# Exploring a nanobody's interface with a thioredoxin-like domain

The starting design is a nanobody set against the helices, strands and loops of a thioredoxin-like fold domain-containing protein from Bacillota.

Target: MNTIKIKVYGGINAAGGGCGCGCSGCTPADARAEFEAVQADLLKKYGEEALDFEFIDTGDDLHKYPKVQEIIQAGYSFPVIVVDGNPRLAGGMPMESMLKIINEIQAAQ

Starting nanobody: EVQLVESGGGLVRAGGSLRLSCAASLRINPHVLYTMGWFRQDPGKEREFVAAIPLTANSTSYPDSVKGRFTISKDNARNAVYLQMNNLKPEDTAVYYCAVSTTNGRRVEDFKYWGQGTQVTVSS

Structure prediction before any mutation:
Amino acid sequence: MNTIKIKVYGGINAAGGGCGCGCSGCTPADARAEFEAVQADLLKKYGEEALDFEFIDTGDDLHKYPKVQEIIQAGYSFPVIVVDGNPRLAGGMPMESMLKIINEIQAAQ
Amino acid sequence: EVQLVESGGGLVRAGGSLRLSCAASLRINPHVLYTMGWFRQDPGKEREFVAAIPLTANSTSYPDSVKGRFTISKDNARNAVYLQMNNLKPEDTAVYYCAVSTTNGRRVEDFKYWGQGTQVTVSS
């Protein structure tokens, strides 16, 4: 069983950008709060050895994350969710989407 | 969740051009980061990667066999992608499939949603 690596990138959204689409909010603190709640539920469901989570506050250093920067510049909102090195979600971490992604990866293992 | 409709295939002489279109229909999840691509398949062979473009970016991906001759592009307002095929050769004859991935891979197994295909025939 390979551990699935989930990196959640937080940052500051443009005014109203992420909040109007049903996303987790507009600030890094909002994204971190959603991350922590989703992380807890997913670890309970899959086990702590199945998933490896990291929250990354991009701060002033978005240029250090070119894949994430490209997504934000294309008009998507934080958070950006990268699973096993591949960006998969932006603007939120809906539980149904996270479950679908994790189940797909496990089925392919 | 995603349905794909290809169009624009047909018969063309060698050296000619065709433009394929693929429209995504039904619901697109606003949080999911999609990559759209084109594959092709000769009878009796496996599907071959032809082109890909993430909807989040303008970076494009091609194998050497079509690089410089084929161009993928997108229209985000229509949720569509296009494949401009120039300087067509008889070996480009195949069924061309539009496909969508929720990863950034280039292999057949990385693409989860497929159209039904459109025939391209290049006569000498």

Residues are numbered sequentially along each chain, without an antibody numbering scheme. All structures and binding effects here are computed, not measured.

In the binder's CDR1 loop, H31 and L33 form backbone hydrogen bonds with target A90 and R88, respectively. L33 nestles among target I71, Y76 and P87 through A90, V32 leans on target L89, and N29 hydrogen-bonds to target S97. In CDR2, T56 meets target I71 and Y76, and A57 meets target E70. CDR3 reaches target R88 through T102 and T103.

Each candidate carries mutations to the parent, the best design so far.

## P30F and S59G

Will P30F and S59G let the binder engage the target more strongly? No, about as strongly, the prediction says, so the parent stays.

Binder P30 only grazes target Y76 and A90, and phenylalanine finds no lasting contact. Binder position 59 trades a faint touch on target E70 for one on A74. The pose shifts, with CDR2 gaining and losing contacts in changes that may offset each other.

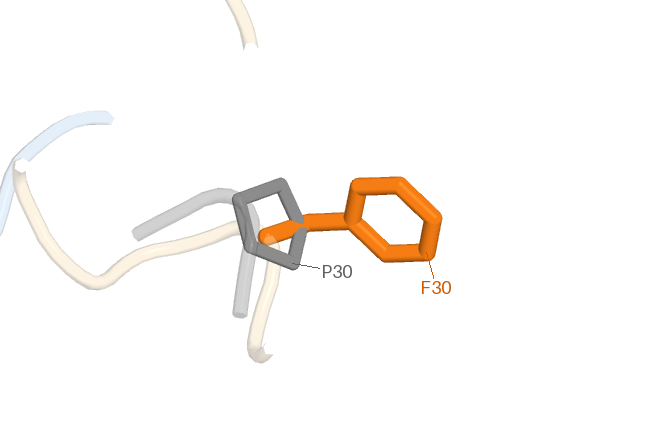
P30F, with the old side chain gray and the new one orange; target residues, blue in these close-ups, are too distant to appear. Each close-up shows one of several predicted models, with close polar atoms joined by dashes; the discussion ignores those that don't recur across predictions.

## A57L and T102S

What happens to binding in the A57L, T102S candidate? It is predicted to go down.

In the parent, A57 rests against target E70 and T102 hydrogen-bonds to target R88. The candidate cannot be placed reliably. Leucine adds bulk, while serine keeps the hydroxyl but loses a methyl group, and either could be responsible.

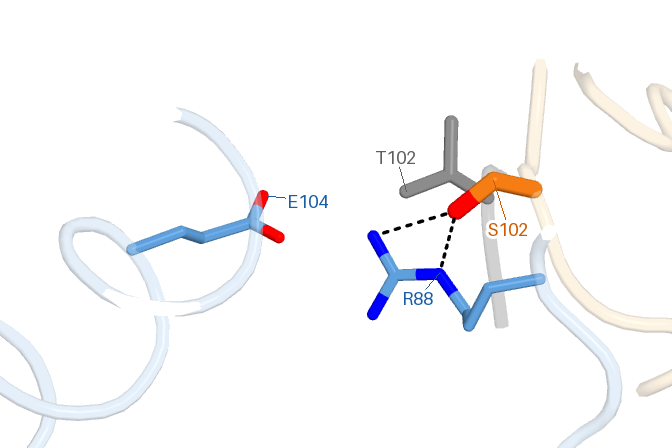
T102S with target R88 and E104.

## L33W and A57N

With L33W and A57N, is binding stronger or weaker? Much weaker, as modelled.

No dependable pose emerges. Binder L33 is closely surrounded in the parent, so tryptophan's double ring may not fit, though the polar asparagine replacing A57 near target E70 could also contribute.

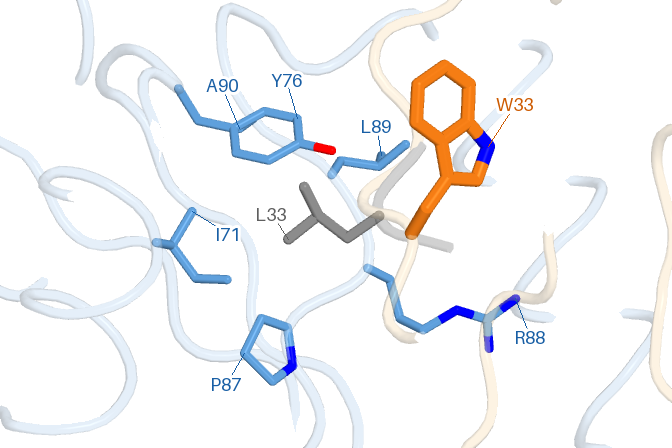
L33W among target I71, Y76 and P87 through A90.

## L55W and Y113F

Will L55W and Y113F strengthen the binder's hold? No, it is expected to weaken.

Tryptophan only brushes target Y76, as leucine did, and F113 loses the tyrosine's faint touch on target K100. Elsewhere, binder A57 leaves target E70, T103 leaves target R88, and T102 gives up a hydrogen bond to R88. Those indirect losses may explain the decline.

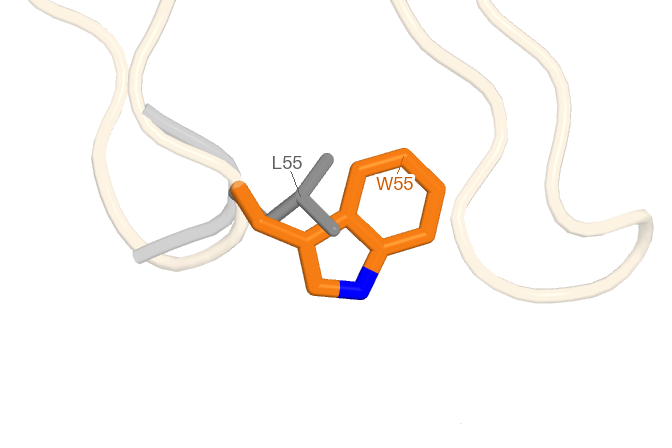
L55W, with the parent overlaid on the new pose and no target residue close enough to draw.

## P30S and L33F

What happens to binding with P30S and L33F? The prediction falls sharply.

The binder's position becomes uncertain. Phenylalanine is hydrophobic like leucine, but its flat ring may not suit the hollow between target I71, Y76 and L89. Replacing the rigid P30, which hardly meets the target, might also loosen CDR1.

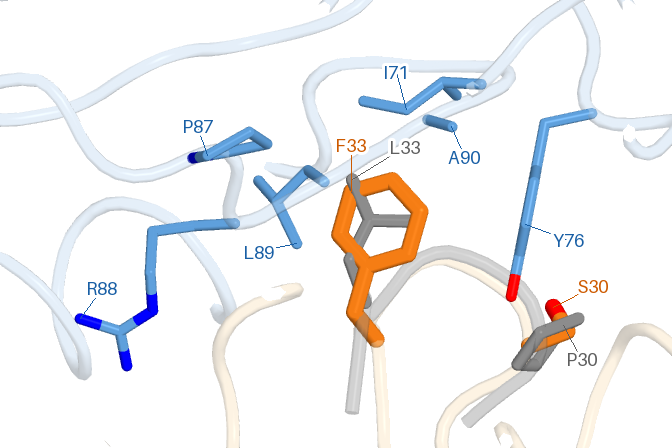
L33F and P30S with target I71, Y76 and P87 through A90.

## L33F and T102H

Is the L33F, T102H candidate a stronger or weaker binder? Far weaker, by computation.

Again there is no trustworthy pose. Both replaced residues hydrogen-bond to target R88 in the parent, and both become bulkier. L33F recurs with a different partner, which adds to the suspicion against it without isolating it.

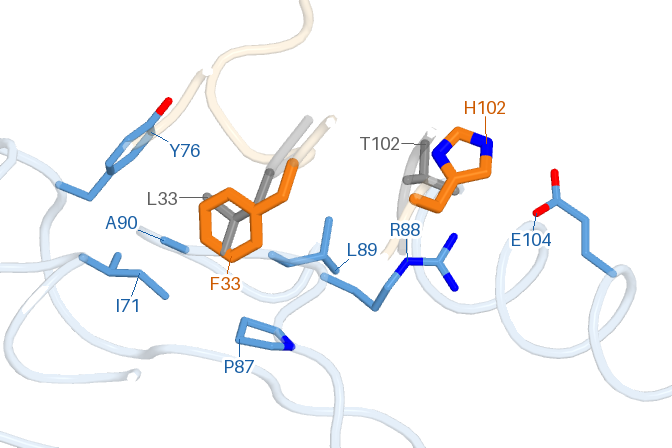
L33F and T102H with target I71, Y76, P87 through A90 and E104.

## P30L and Y113I

Will P30L and Y113I let the binder engage more strongly? No, far less strongly, according to the prediction.

The candidate finds no reliable placement. Binder P30 only skims target Y76 and A90, and Y113 only skims target K100, so their contacts do not explain a loss this large.

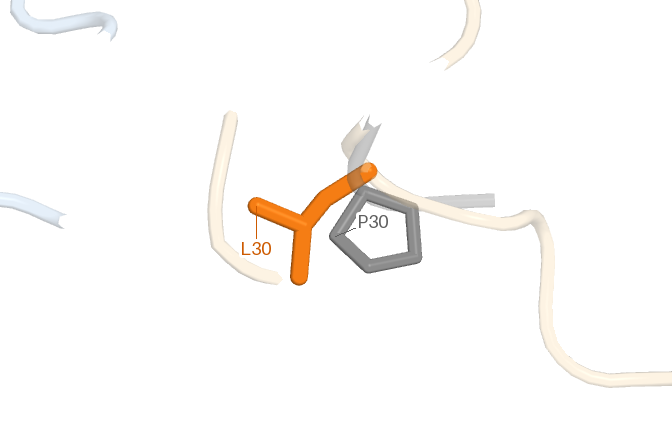
P30L, with no target residue near enough to show.

## T56N and N58R

What happens to binding with T56N and N58R? It is predicted to go up, and this candidate becomes the parent.

Binder N56 keeps threonine's contact with target Y76 but lets go of I71. Position 58, previously without a steady partner, now forms a backbone hydrogen bond with target A74. Binder P54 settles against target Y76, and A57 moves from target E70 to G75 and Y76.

This closer fit of CDR2 seems to outweigh the loss of binder T102's hydrogen bonds to target R88. The new bond joins two backbones, so it says little about arginine's charge.

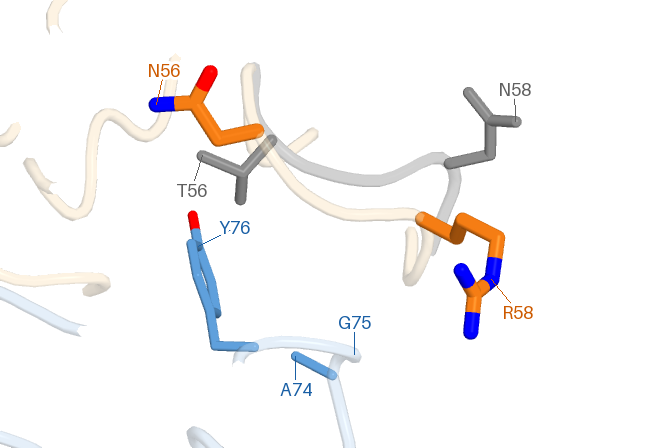
T56N and N58R with target A74, G75 and Y76, the previous parent overlaid on the new pose.

## P54L and N56S

Do P54L and N56S make binding stronger or weaker? Weaker, in the model.

Serine adds a hydrogen bond to target Y76, and binder T102 regains its bonds to target R88. However, leucine only grazes Y76 where proline sat snugly, binder A57 loses target G75 and Y76, and R58 loses its bond to target A74. Extra hydrogen bonds apparently cannot repay a looser CDR2.

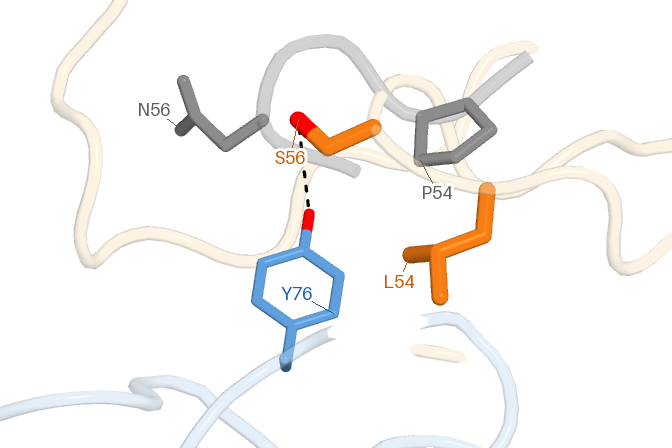
N56S and P54L beside target Y76.

## H31I and K112N

Will H31I and K112N tighten the interaction? No, it is predicted to be much looser.

In the parent, H31 lies against target C21, G91, G92 and P94, while K112 forms a salt bridge with target E104. The candidate has no credible pose. Branched isoleucine may fit this glycine-rich surface less well than a flat ring, and asparagine removes the bridging charge.

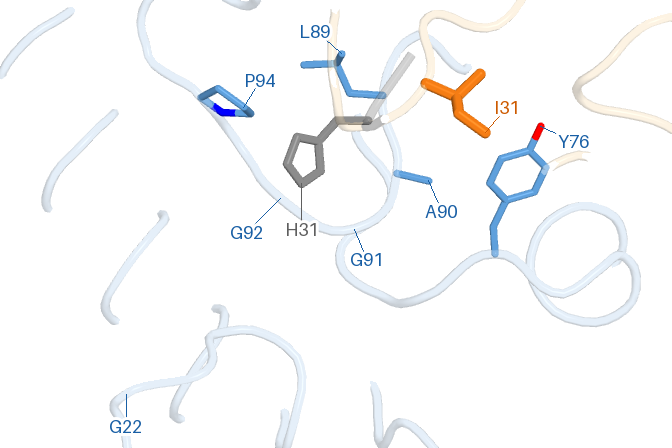
H31I with target G22, Y76, L89 through G92 and P94.

## H31F and V32M

What happens to binding with H31F and V32M? It likely stays put, and the parent is kept.

Binder F31 loses target C21 but preserves the backbone bond to A90 and the contacts with G91, G92 and P94, suggesting that another flat ring can replace histidine. The longer M32 keeps valine's contact with target L89 and reaches S97, without a net predicted gain.

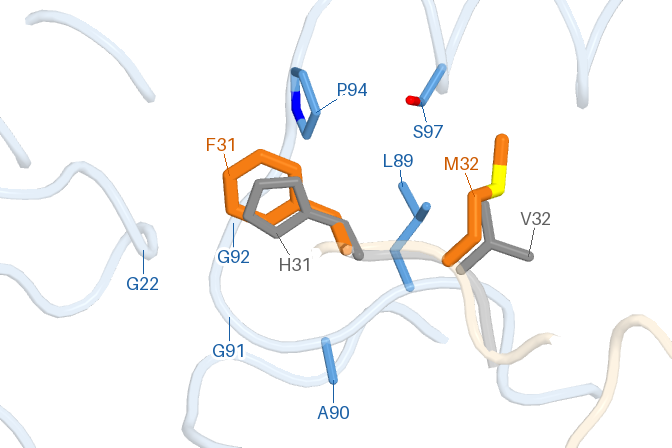
H31F and V32M with target G22, L89 through G92, P94 and S97.

## H31W and P54F

Is binding stronger or weaker with H31W and P54F? Weaker, the computation suggests.

Binder W31 makes the contacts that phenylalanine made. F54 touches target A74 as well as Y76, but binder A57 loses target G75. Both replacements of P54 accompany a decline, so proline may help shape CDR2, though tryptophan's bulk could matter here too.

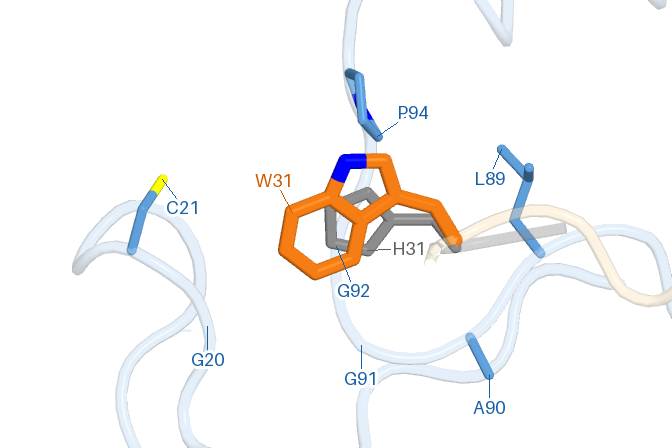
H31W with target G20, C21, L89 through G92 and P94.

## V32L and N104Y

Will V32L and N104Y let the binder engage more strongly? Yes, in the prediction, and this candidate takes over as parent.

Where binder N104 touched only target I71, tyrosine spreads across K67, E70, I71, A74 and Y76, with a backbone hydrogen bond to K67. L32 sits more loosely against target L89 than valine did. Binder N56 and T102 gain backbone hydrogen bonds to target Y76 and R88, respectively, while A57 loses target G75 and R58 its bond to target A74.

The ring's broad cover of a partly hydrophobic patch is a plausible source of the gain, although neither mutation is tested alone.

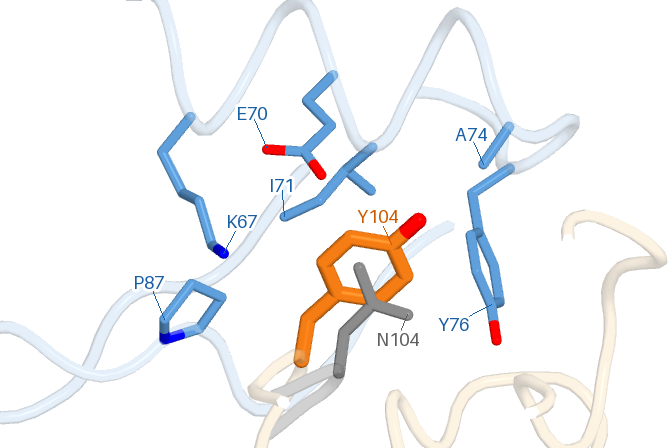
N104Y with target K67, E70, I71, A74, Y76 and P87.

## L33Y and R58Y

What happens to binding with L33Y and R58Y? It is expected to drop steeply.

No pose can be trusted. Binder R58 now only brushes target A74, whereas L33 remains enclosed by the target. Crowding at position 33 is the likelier cause, consistent with the earlier aromatic replacements.

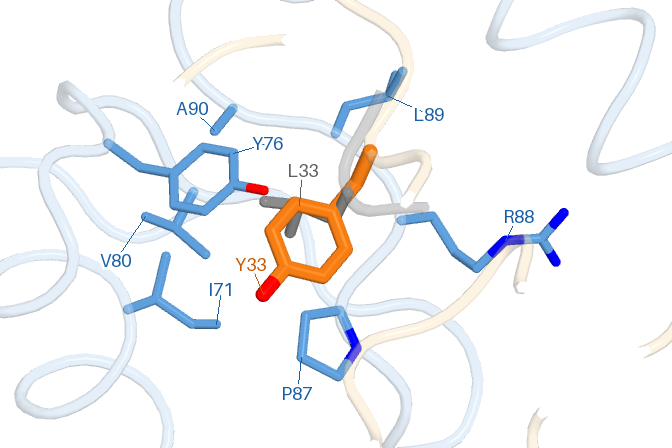
L33Y among target I71, Y76, V80 and P87 through A90.

## K112I and Y113H

Do K112I and Y113H give stronger or weaker binding? Neither; it is computed to be about equal, so the parent remains.

Binder K112's salt bridge to target E104 disappears, as does Y113's slight touch there. Binder A57 and R58 recover their contacts with target G75 and A74, while N56 loses its bond to target Y76. The bridge appears dispensable here, which hints that H31I mattered more than K112N in that earlier pairing.

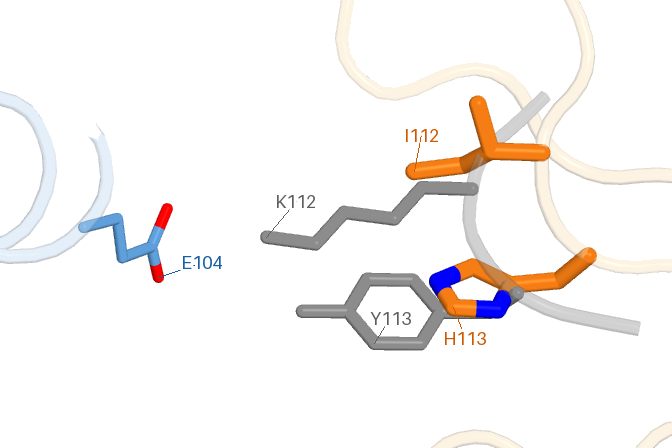
K112I and Y113H near target E104.

## A57G and R106K

Will A57G and R106K strengthen engagement? Yes, the model says, and both are carried forward.

Glycine gives up alanine's contacts with target A74 and Y76, while lysine preserves arginine's salt bridge to target E70. Binder N56 gains a hydrogen bond to the backbone of target A74, perhaps helped by glycine's flexibility. Yet binder Y104 loses target K67, and R27 approaches the like-charged target K100, so the contacts do not clearly explain the improvement.

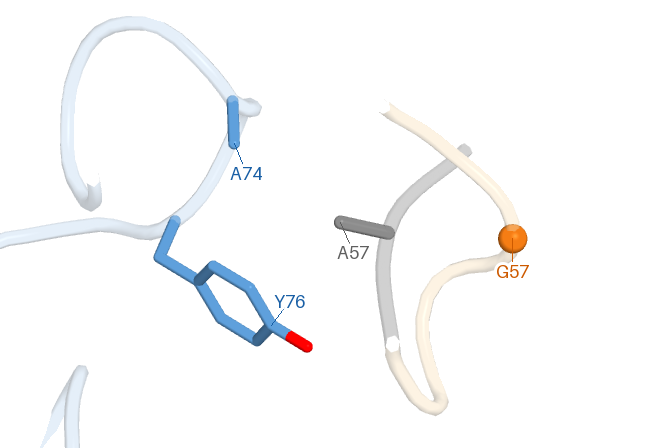
A57G beside target A74 and Y76.

## What the target wants from a binder

The best design overall carries V32L, T56N, A57G, N58R, N104Y and R106K. It is predicted to bind far better than the start, with moderate confidence in its modelled interface.

Final nanobody: EVQLVESGGGLVRAGGSLRLSCAASLRINPHLLYTMGWFRQDPGKEREFVAAIPLNGRSTSYPDSVKGRFTISKDNARNAVYLQMNNLKPEDTAVYYCAVSTTYGKRVEDFKYWGQGTQVTVSS

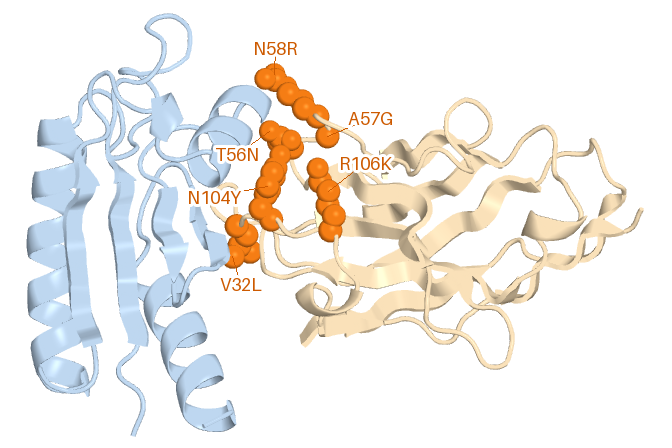
The final complex, with the target pale blue, the binder pale orange and side chains changed from the start as orange spheres.

The predictions favor a CDR1 that keeps its backbone bonds to target R88 and A90. Leucine at binder position 33 fills the hollow beside target I71, Y76 and L89, while histidine or phenylalanine at 31 lies across target G91 and P94.

Around target A74 and Y76, they favor a CDR2 with proline at 54, a hydrogen-bonding asparagine at 56 and a small residue at 57. In CDR3, they favor tyrosine at 104 over target E70, I71 and Y76, with threonine at 102 near target R88. A positive side chain at 106 complements target E70, whereas the salt bridge from 112 seems optional.

Above all, the predictions discourage aromatic rings at binder position 33, and they give reason to avoid isoleucine at 31 and bulky replacements at 54. Because every mutation comes with a partner, these preferences for individual positions remain inferences.